The target was an adenylate/guanylate cyclase domain-containing protein from the Terrabacteria group.

Target sequence: MHPDAERVDELVGSRSPRARGRTMPPIADHAEAEAVASVILFTDVVDSTRLTEELGTARYRERARRLEAIVTATMAAYGGRIVSGINLGDGFIGLFPSVERAIGAARRCVQDSAPTGLHLHLGVHAGDIIVDGPRIFGTPVNFAARICNLTGPDEILVSETVRGLTSASVDIAFVDRGAHELKGIKEPQRVYAVVDAA

Starting minibinder sequence: SRKVSLQRLVDGNNGKLLRFLRALYDLSEEEVRRIAATRSYTEDELIDIVVRRAEEVEVPVDIVREFLRIAFRNVQ

Folding the sequences together gives this model.
């Protein structure tokens, strides 16, 4: 363990430029496990392997760490619960109480990440999931991941379900991106890009 | 305003604060938890400390302030 003492001192308020795998157990008997209707924001860093090669590991990780702080704080500020307990690489999953909060968080993440030089893939779906402490399970999570994988840089794609749940009175508009075959989903799925309302 | 232990804040926010502090300060989970076990802050005290770091690493301070307000609300 080689902690940076300067960063430790910053966290405790001292002046310093500054200061946590495994097989999944059965969940059948957990009192904490619960079925929850949720809006799922799945996001990942565009071209992370290429950028690591171009910047070098240390410079890439500095930018990615800044991005992770931005995404984590933004999801939390929008009422999101951040999923942990599974290695997502540079990816993040947030669970939100509403479409408007999830899309708001997604837009803010795109905006605030621009100075890092990193770009995001962002996919949004809604459905019933199982929440068990830090872990989540369910087909809707995979659905959100598949939508995320379709995006271009800094593009926010949503499922038909999410579009249908979005109130007409909010400042969110959609453009149809057509139907796509998603791995593990038998029928093609229509997806929509989030755009600014005119 | 009353002080809240950082360990309670970290434990009471479903991993959000832990992950954020790890990323913001470039610390391991073990390092964050070790610090948290010995520190308590008011909401304003922790916001002032963390916002200073956020400014240093160019993380927007308004989302940090809002997150930390929520984090305190969740454990009070």
């Amino acid at each position: 363990m080689h902690p940076d003492a300067e960063r430790v001192d910053e966290l405790v308020g001292s002046r310093s430029p500054r200061a946590r795998g495994r097989t999944m157990p059965p969940i059948a008997d957990h009192a904490e496990a619960e079925a929850v209707a949720s809006v799922i924001l799945f996001t990942d860093v565009v071209d992370s392997t290429r950028l690591t090669e171009e910047l070098g590991t240390a410079r890439y990780r500095e930018r990615a760490r800044r991005l992770e702080a931005i995404v984590t704080a933004t999801m939390a500020a929008y009422g999101g619960r951040i999923v942990s307990g599974i290695n997502l690489g540079d990816g993040f999953i947030g669970l939100f109480p509403s479409v408007e909060r999830a899309i708001g968080a997604a837009r803010r993440c795109v905006q605030d990440s621009a100075p890092t030089g990193l770009h995001l893939h962002l996919g949004v779906h809604a459905g019933d999931i199982i929440v068990d402490g830090p872990r989540i399970f369910g087909t809707p999570v995979n659905f959100a991941a598949r939508i995320c994988n379709l995006t271009g840089p800094d593009e926010i794609l949503v499922s038909e379900t999410v579009r249908g749940l979005t109130s007409a009175s909010v400042d969110i508009a959609f453009v149809d991106r057509g139907a796509h075959e998603l791995k593990g989903i038998k029928e093609p799925q229509r997806v929509y890009a989030v755009v600014d309302a005119a | 305003s009353r002080k809240v232990s950082l360990q309670r804040l970290v434990d009471g926010n479903n991993g959000k604060l832990l992950r954020f502090l790890r990323a913001l300060y470039d610390l391991s989970e073990e390092e964050v938890r070790r610090i948290a076990a010995t520190r308590s802050y008011t909401e304003d005290e922790l916001i002032d400390i963390v916002v200073r770091r956020a400014e240093e690493v160019e993380v927007p301070v308004d989302i940090v302030r809002e997150f930390l307000r929520i984090a305190f609300r969740n454990v009070q």

All structures and binding effects described here were predicted computationally rather than measured.

## Variant 1: I35V

I35, in the binder's third helix, lay against target V8 and L11. The predicted effect of I35V on binding was neutral, and the baseline was unchanged. The shorter valine kept L11 but lost V8, while binder R19 gained contact with target I82 and a hydrogen bond to the V83 backbone. The V8 contact was probably dispensable, or its loss was offset.

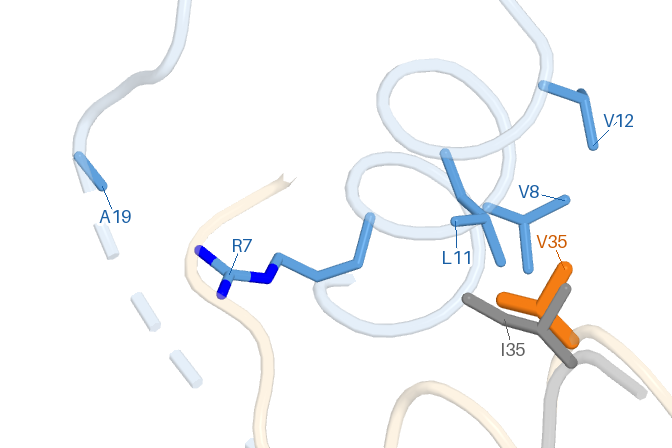
I35V near target V8, L11 and V12, with the old side chain in gray, the new one in orange and target residues in blue. Only one of the repeated predictions is pictured each time, with dashes for its possible hydrogen bonds; the text goes by what most predictions agree on, which may be fewer bonds.

## Variant 2: L46F/R73K

Neither L46 in the binder's fourth helix nor R73 in its fifth touched the target consistently. With L46F/R73K, predicted binding improved, and both mutations entered the baseline. The new residues also lacked persistent target contacts, although binder I63 now reached target A77. The contacts do not readily explain the gain. An effect on the binder's own packing was possible, but neither mutation could be credited individually.

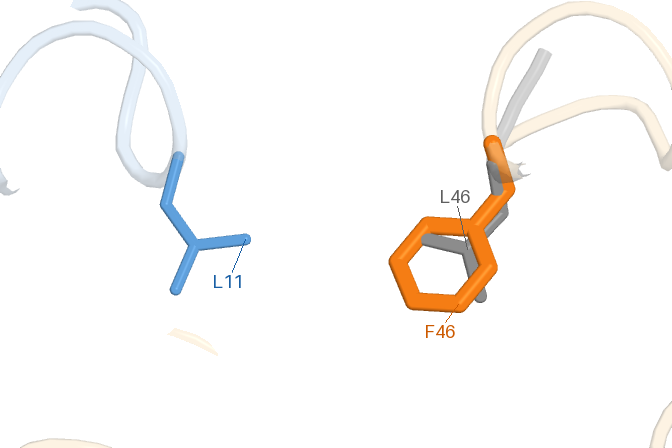
L46F, shown with target L11.

## Variant 3: K16S

K16, in the binder's second helix, rested against target A76 and I82. The prediction for K16S was that binding went up, and the mutation was carried forward. Serine retained only I82. Elsewhere, binder N14 met target R81, binder R19 formed a hydrogen bond to the target's G91 backbone, and binder I63 lost target A77. Removing a long, charged side chain from a nonpolar spot may have let this part of the binder settle closer.

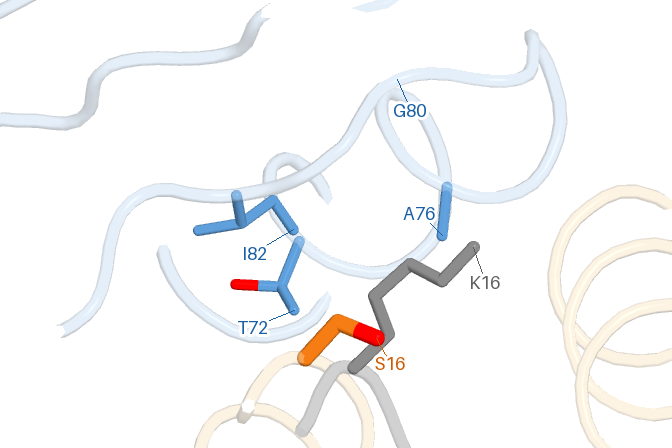
K16S, shown with target T72, A76 and I82.

## Variant 4: E58Q

E58, in the loop before the binder's fifth helix, held target R66 through a salt bridge and a backbone hydrogen bond. Against the baseline, E58Q was computed to be equivalent and was not kept. Glutamine preserved the backbone bond and replaced the salt bridge with a neutral hydrogen bond, suggesting that the charge was not needed.

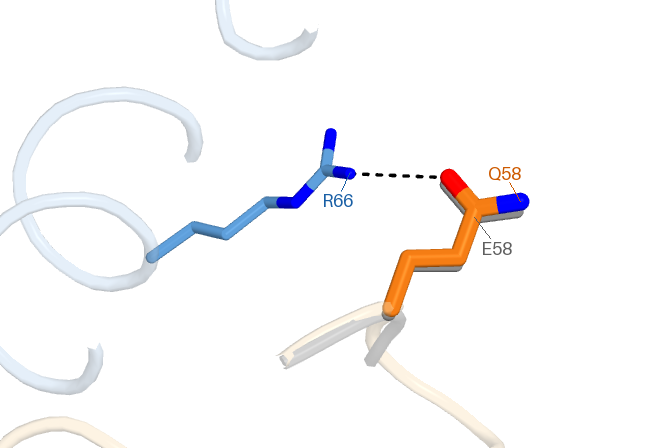
E58Q, shown with target R66.

## Variant 5: S16G

S16G removed the side chain through which binder S16 could lean on target I82. No net effect on binding was predicted, and serine stayed. Glycine only grazed I82, and contact with target T72 passed from binder F20 to R19. The earlier gain at this position therefore probably came from removing lysine rather than from adding a hydroxyl.

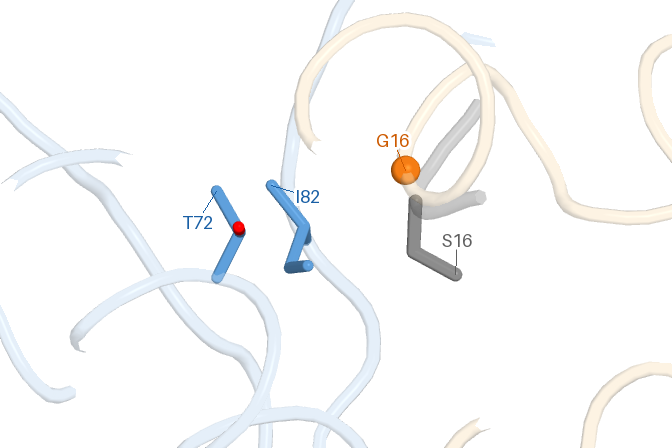
S16G, shown with target T72 and I82.

## Variant 6: D26L/D62G

Binder D26, in the loop after the second helix, lay against target R65 and formed a salt bridge with it. Binder D62, in the fifth helix, paired similarly with target R108. The predicted effect of D26L/D62G was severely detrimental, and the variant was dropped. It could not be placed reliably on the target, so its contacts were unknown. Neither replacement could form a salt bridge, and glycine may also have destabilized the helix, but the two effects could not be separated.

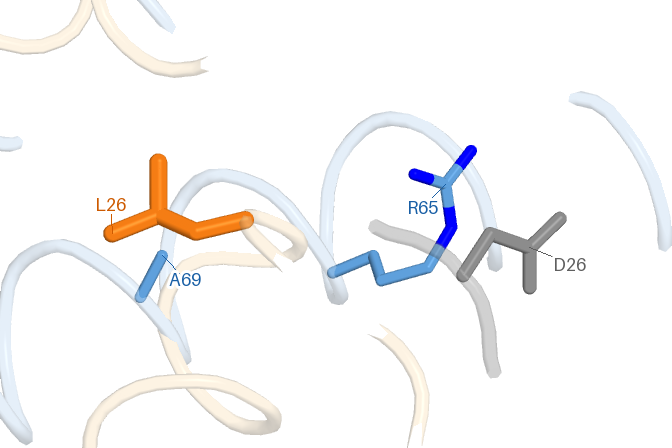
D26L near target R65 and A69, with the variant superimposed on the baseline pose.

## Variant 7: D26N

D26N replaced the binder aspartate paired with target R65 by a neutral residue of similar shape. Predicted binding was essentially unaffected, and the baseline stood. Asparagine stayed against R65 without the salt bridge, while binder I63 gained target A77 and Y78. A small polar residue apparently sufficed, so losing this charge alone was unlikely to explain the previous result.

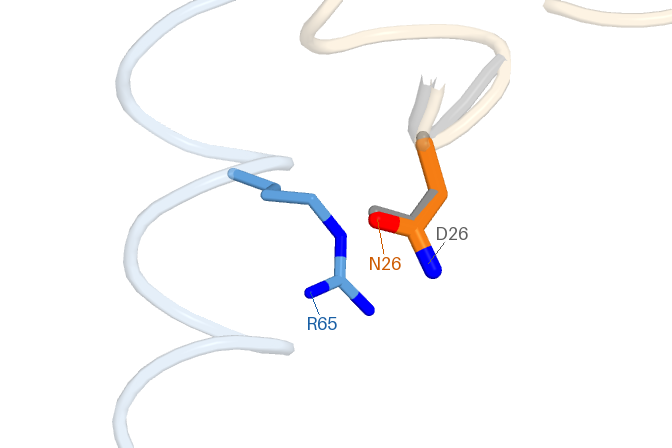
D26N, shown with target R65.

## Variant 8: R33M/E58M

R33, in the binder's third helix, had no lasting target contact, whereas binder E58 formed the salt bridge and backbone bond with target R66. For R33M/E58M, computed binding was flat, and neither mutation was retained. M33 likewise made no consistent contact. M58 kept the backbone bond and lay along R66, again suggesting that this position did not require an acid.

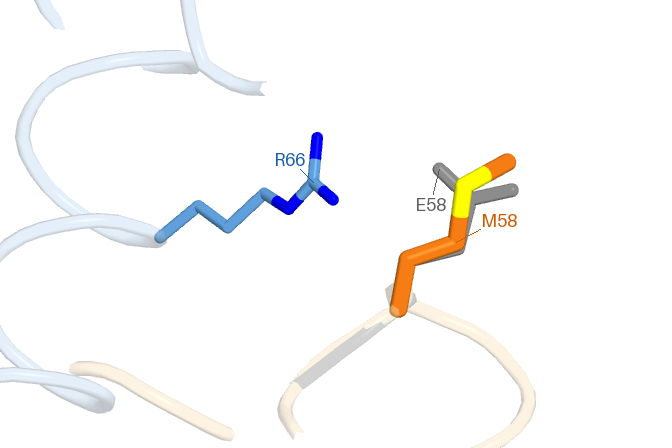
E58M, shown with target R66.

## Variant 9: E58Y/D62W

Binder E58 and D62 formed salt bridges with target R66 and R108, respectively. Relative to the baseline, E58Y/D62W was predicted to bind more weakly and was discarded. Each aromatic residue rested against the corresponding arginine, and Y58 kept the backbone bond, but the pose shifted and binder I63 lost R108. Because position 58 had tolerated other neutral residues, the bulky tryptophan was the likelier cause, although it was not tested alone.

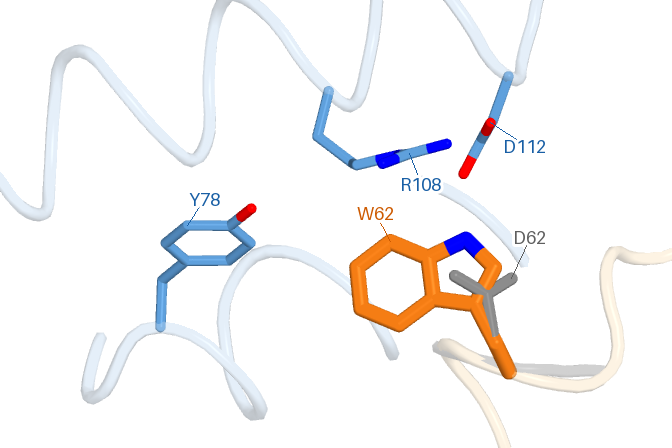
D62W near target Y78, R108 and D112, with the baseline binder superimposed on the new pose.

## Variant 10: F67S

F67S replaced an aromatic ring in the binder's fifth helix that covered target A73 and A76. Little net change in predicted binding followed, and phenylalanine was retained. Serine contacted both alanines as well as A77. Binder S16 gained a hydrogen bond to the target's I82 backbone, binder L24 reached target A69, and target T72 passed from binder F20 to R19. These adjustments may have compensated for the missing ring.

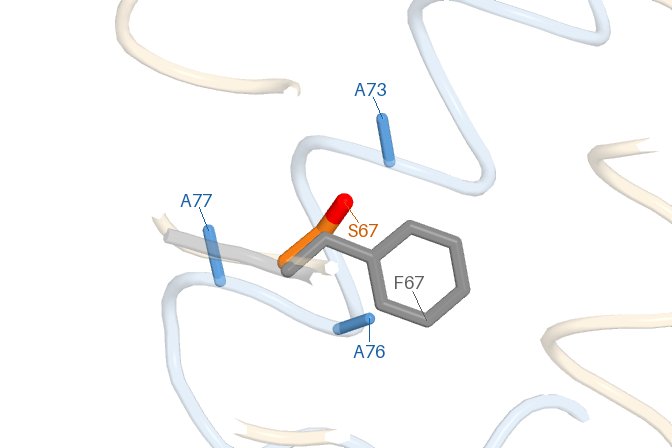
F67S, shown with target A73, A76 and A77.

## Variant 11: I63A/F67Y

In the binder's fifth helix, I63 spanned target I70, A73, T74 and R108, and F67 covered target A73 and A76. The modelled effect of I63A/F67Y on binding was strongly detrimental, and the baseline was kept. Alanine retained only A73, while tyrosine kept the phenylalanine's partners. Binder L24 gained target A69, but binder D62 lost its salt bridge to R108. Loss of the isoleucine's broad hydrophobic contact was a plausible cause, though the added tyrosine hydroxyl may have contributed.

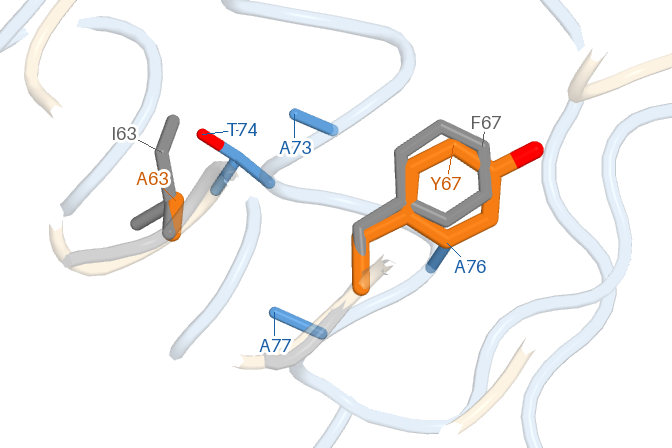
I63A/F67Y near target A73, T74, A76 and A77, with the baseline binder superimposed on the new pose.

## Variant 12: F20Y/F67E

F20, in the binder's second helix, lay over target A69, T72 and A73, beside the A73 and A76 patch under binder F67. With F20Y/F67E, predicted binding suffered greatly, and the variant was set aside. Both new residues kept their alanine contacts, but Y20 lost T72 and binder P60 lost target I70. New contacts from binder S16, R19 and I63 did not make up the difference. Placing a hydroxyl and a carboxylate against a largely nonpolar surface probably cost hydration without supplying polar partners, but neither mutation was isolated.

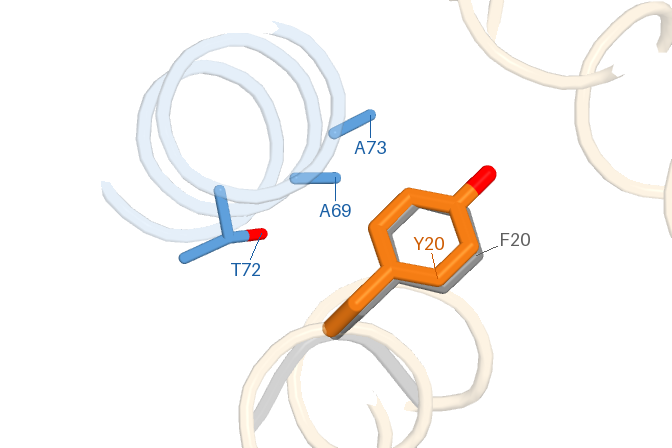
F20Y, shown with target A69, T72 and A73.

## Variant 13: R19L

R19, in the binder's second helix, touched target E68 and F92, with a salt bridge to E68 and a hydrogen bond to the G91 backbone. Binding was predicted to be flat for R19L, which was not adopted. Leucine instead met target I82 and S84. Binder S16 and F20 lost target I82 and T72, respectively, and binder I63 gained target A77. Nonpolar contact seemed able to substitute for the arginine's polar interactions.

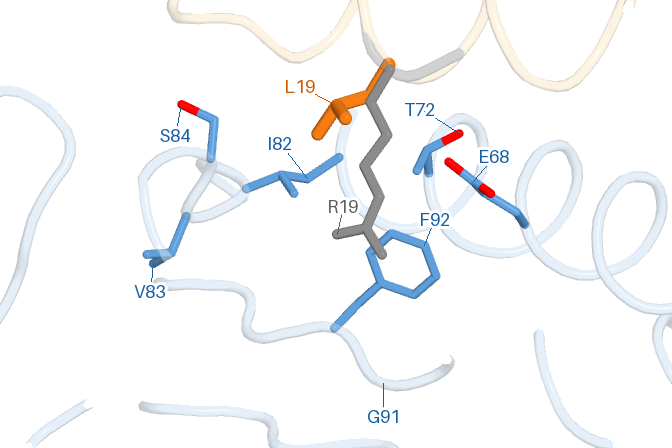
R19L, shown with target E68, I82, S84, G91 and F92.

## Variant 14: D26L/V64I

Binder D26 was paired with target R65, while V64 in the binder's fifth helix only brushed target A73. Compared with the baseline, D26L/V64I was predicted to be far weaker and was rejected. No dependable binding arrangement emerged. Both variants containing D26L had now behaved this way, whereas D26N was tolerated, suggesting that leucine was too bulky or nonpolar beside R65. A contribution from V64I could not be excluded.

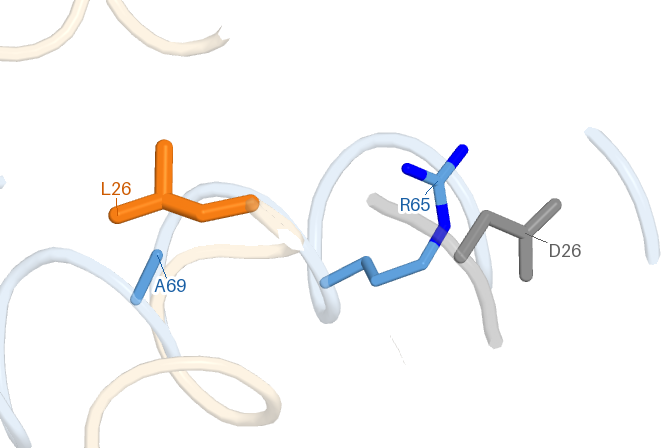
D26L near target R65 and A69, with the variant overlaid on the baseline pose.

## Variant 15: N14Q/F67V

N14Q/F67V changed a binder loop residue touching target R81 and the phenylalanine over target A73 and A76. Impaired binding was predicted, and the baseline remained. Both replacements kept those partners. The surrounding contacts shifted much as with F67S, but binder R19 also lost its close packing against target E68. The contacts gave no clear explanation, although valine's poor helix propensity or the longer glutamine could have mattered.

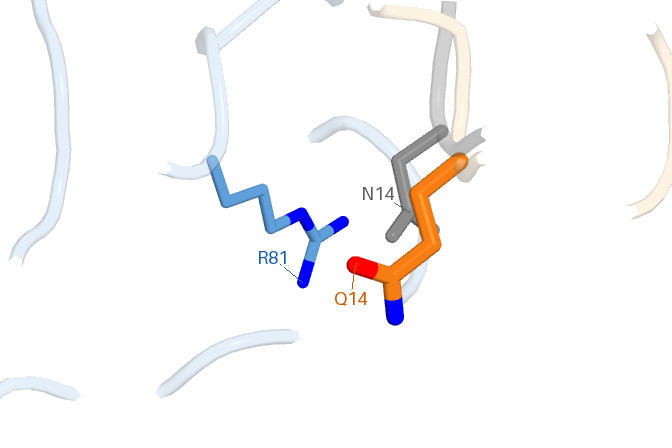
N14Q, shown with target R81.

## Final design

The best design was variant 3, carrying K16S/L46F/R73K. It had a confidently modelled interface and was predicted to bind far better than the starting design.

Final sequence: SRKVSLQRLVDGNNGSLLRFLRALYDLSEEEVRRIAATRSYTEDEFIDIVVRRAEEVEVPVDIVREFLRIAFKNVQ

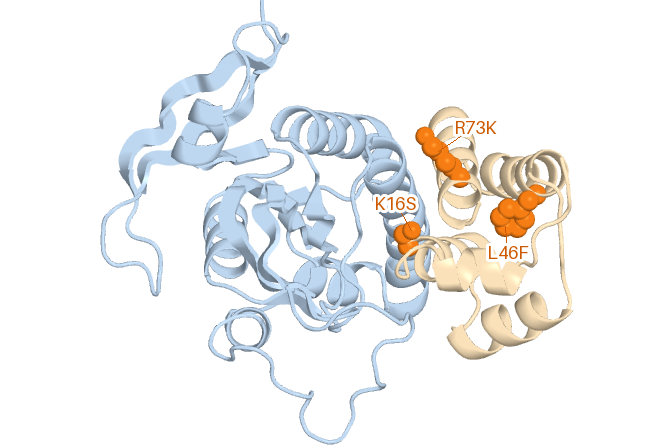
The final complex, with the target in pale blue, the binder in pale orange and side chains differing from the start as orange spheres.

The predictions favored nonpolar coverage of the target helix bearing A69, I70, T72, A73, A76 and A77, supplied chiefly by binder F20, A23, V59, P60, I63, F67 and I70. Of these, only position 67 was varied alone, and it tolerated serine. Near target I82, binder position 16 favored a small residue over lysine, while position 19 accepted arginine or leucine.

Around this patch, the predictions favored a small polar residue at binder position 26 facing target R65, and supported keeping binder D62 opposite target R108. Binder position 58 accepted glutamate, glutamine or methionine, each preserving the backbone bond to target R66. Binder F46 and K73 were favored as a pair despite lying outside the interface.

The changes to avoid in the binder, all inferred from paired mutations, were leucine at 26, glycine or tryptophan at 62, truncation of I63, and F20Y/F67E or N14Q/F67V.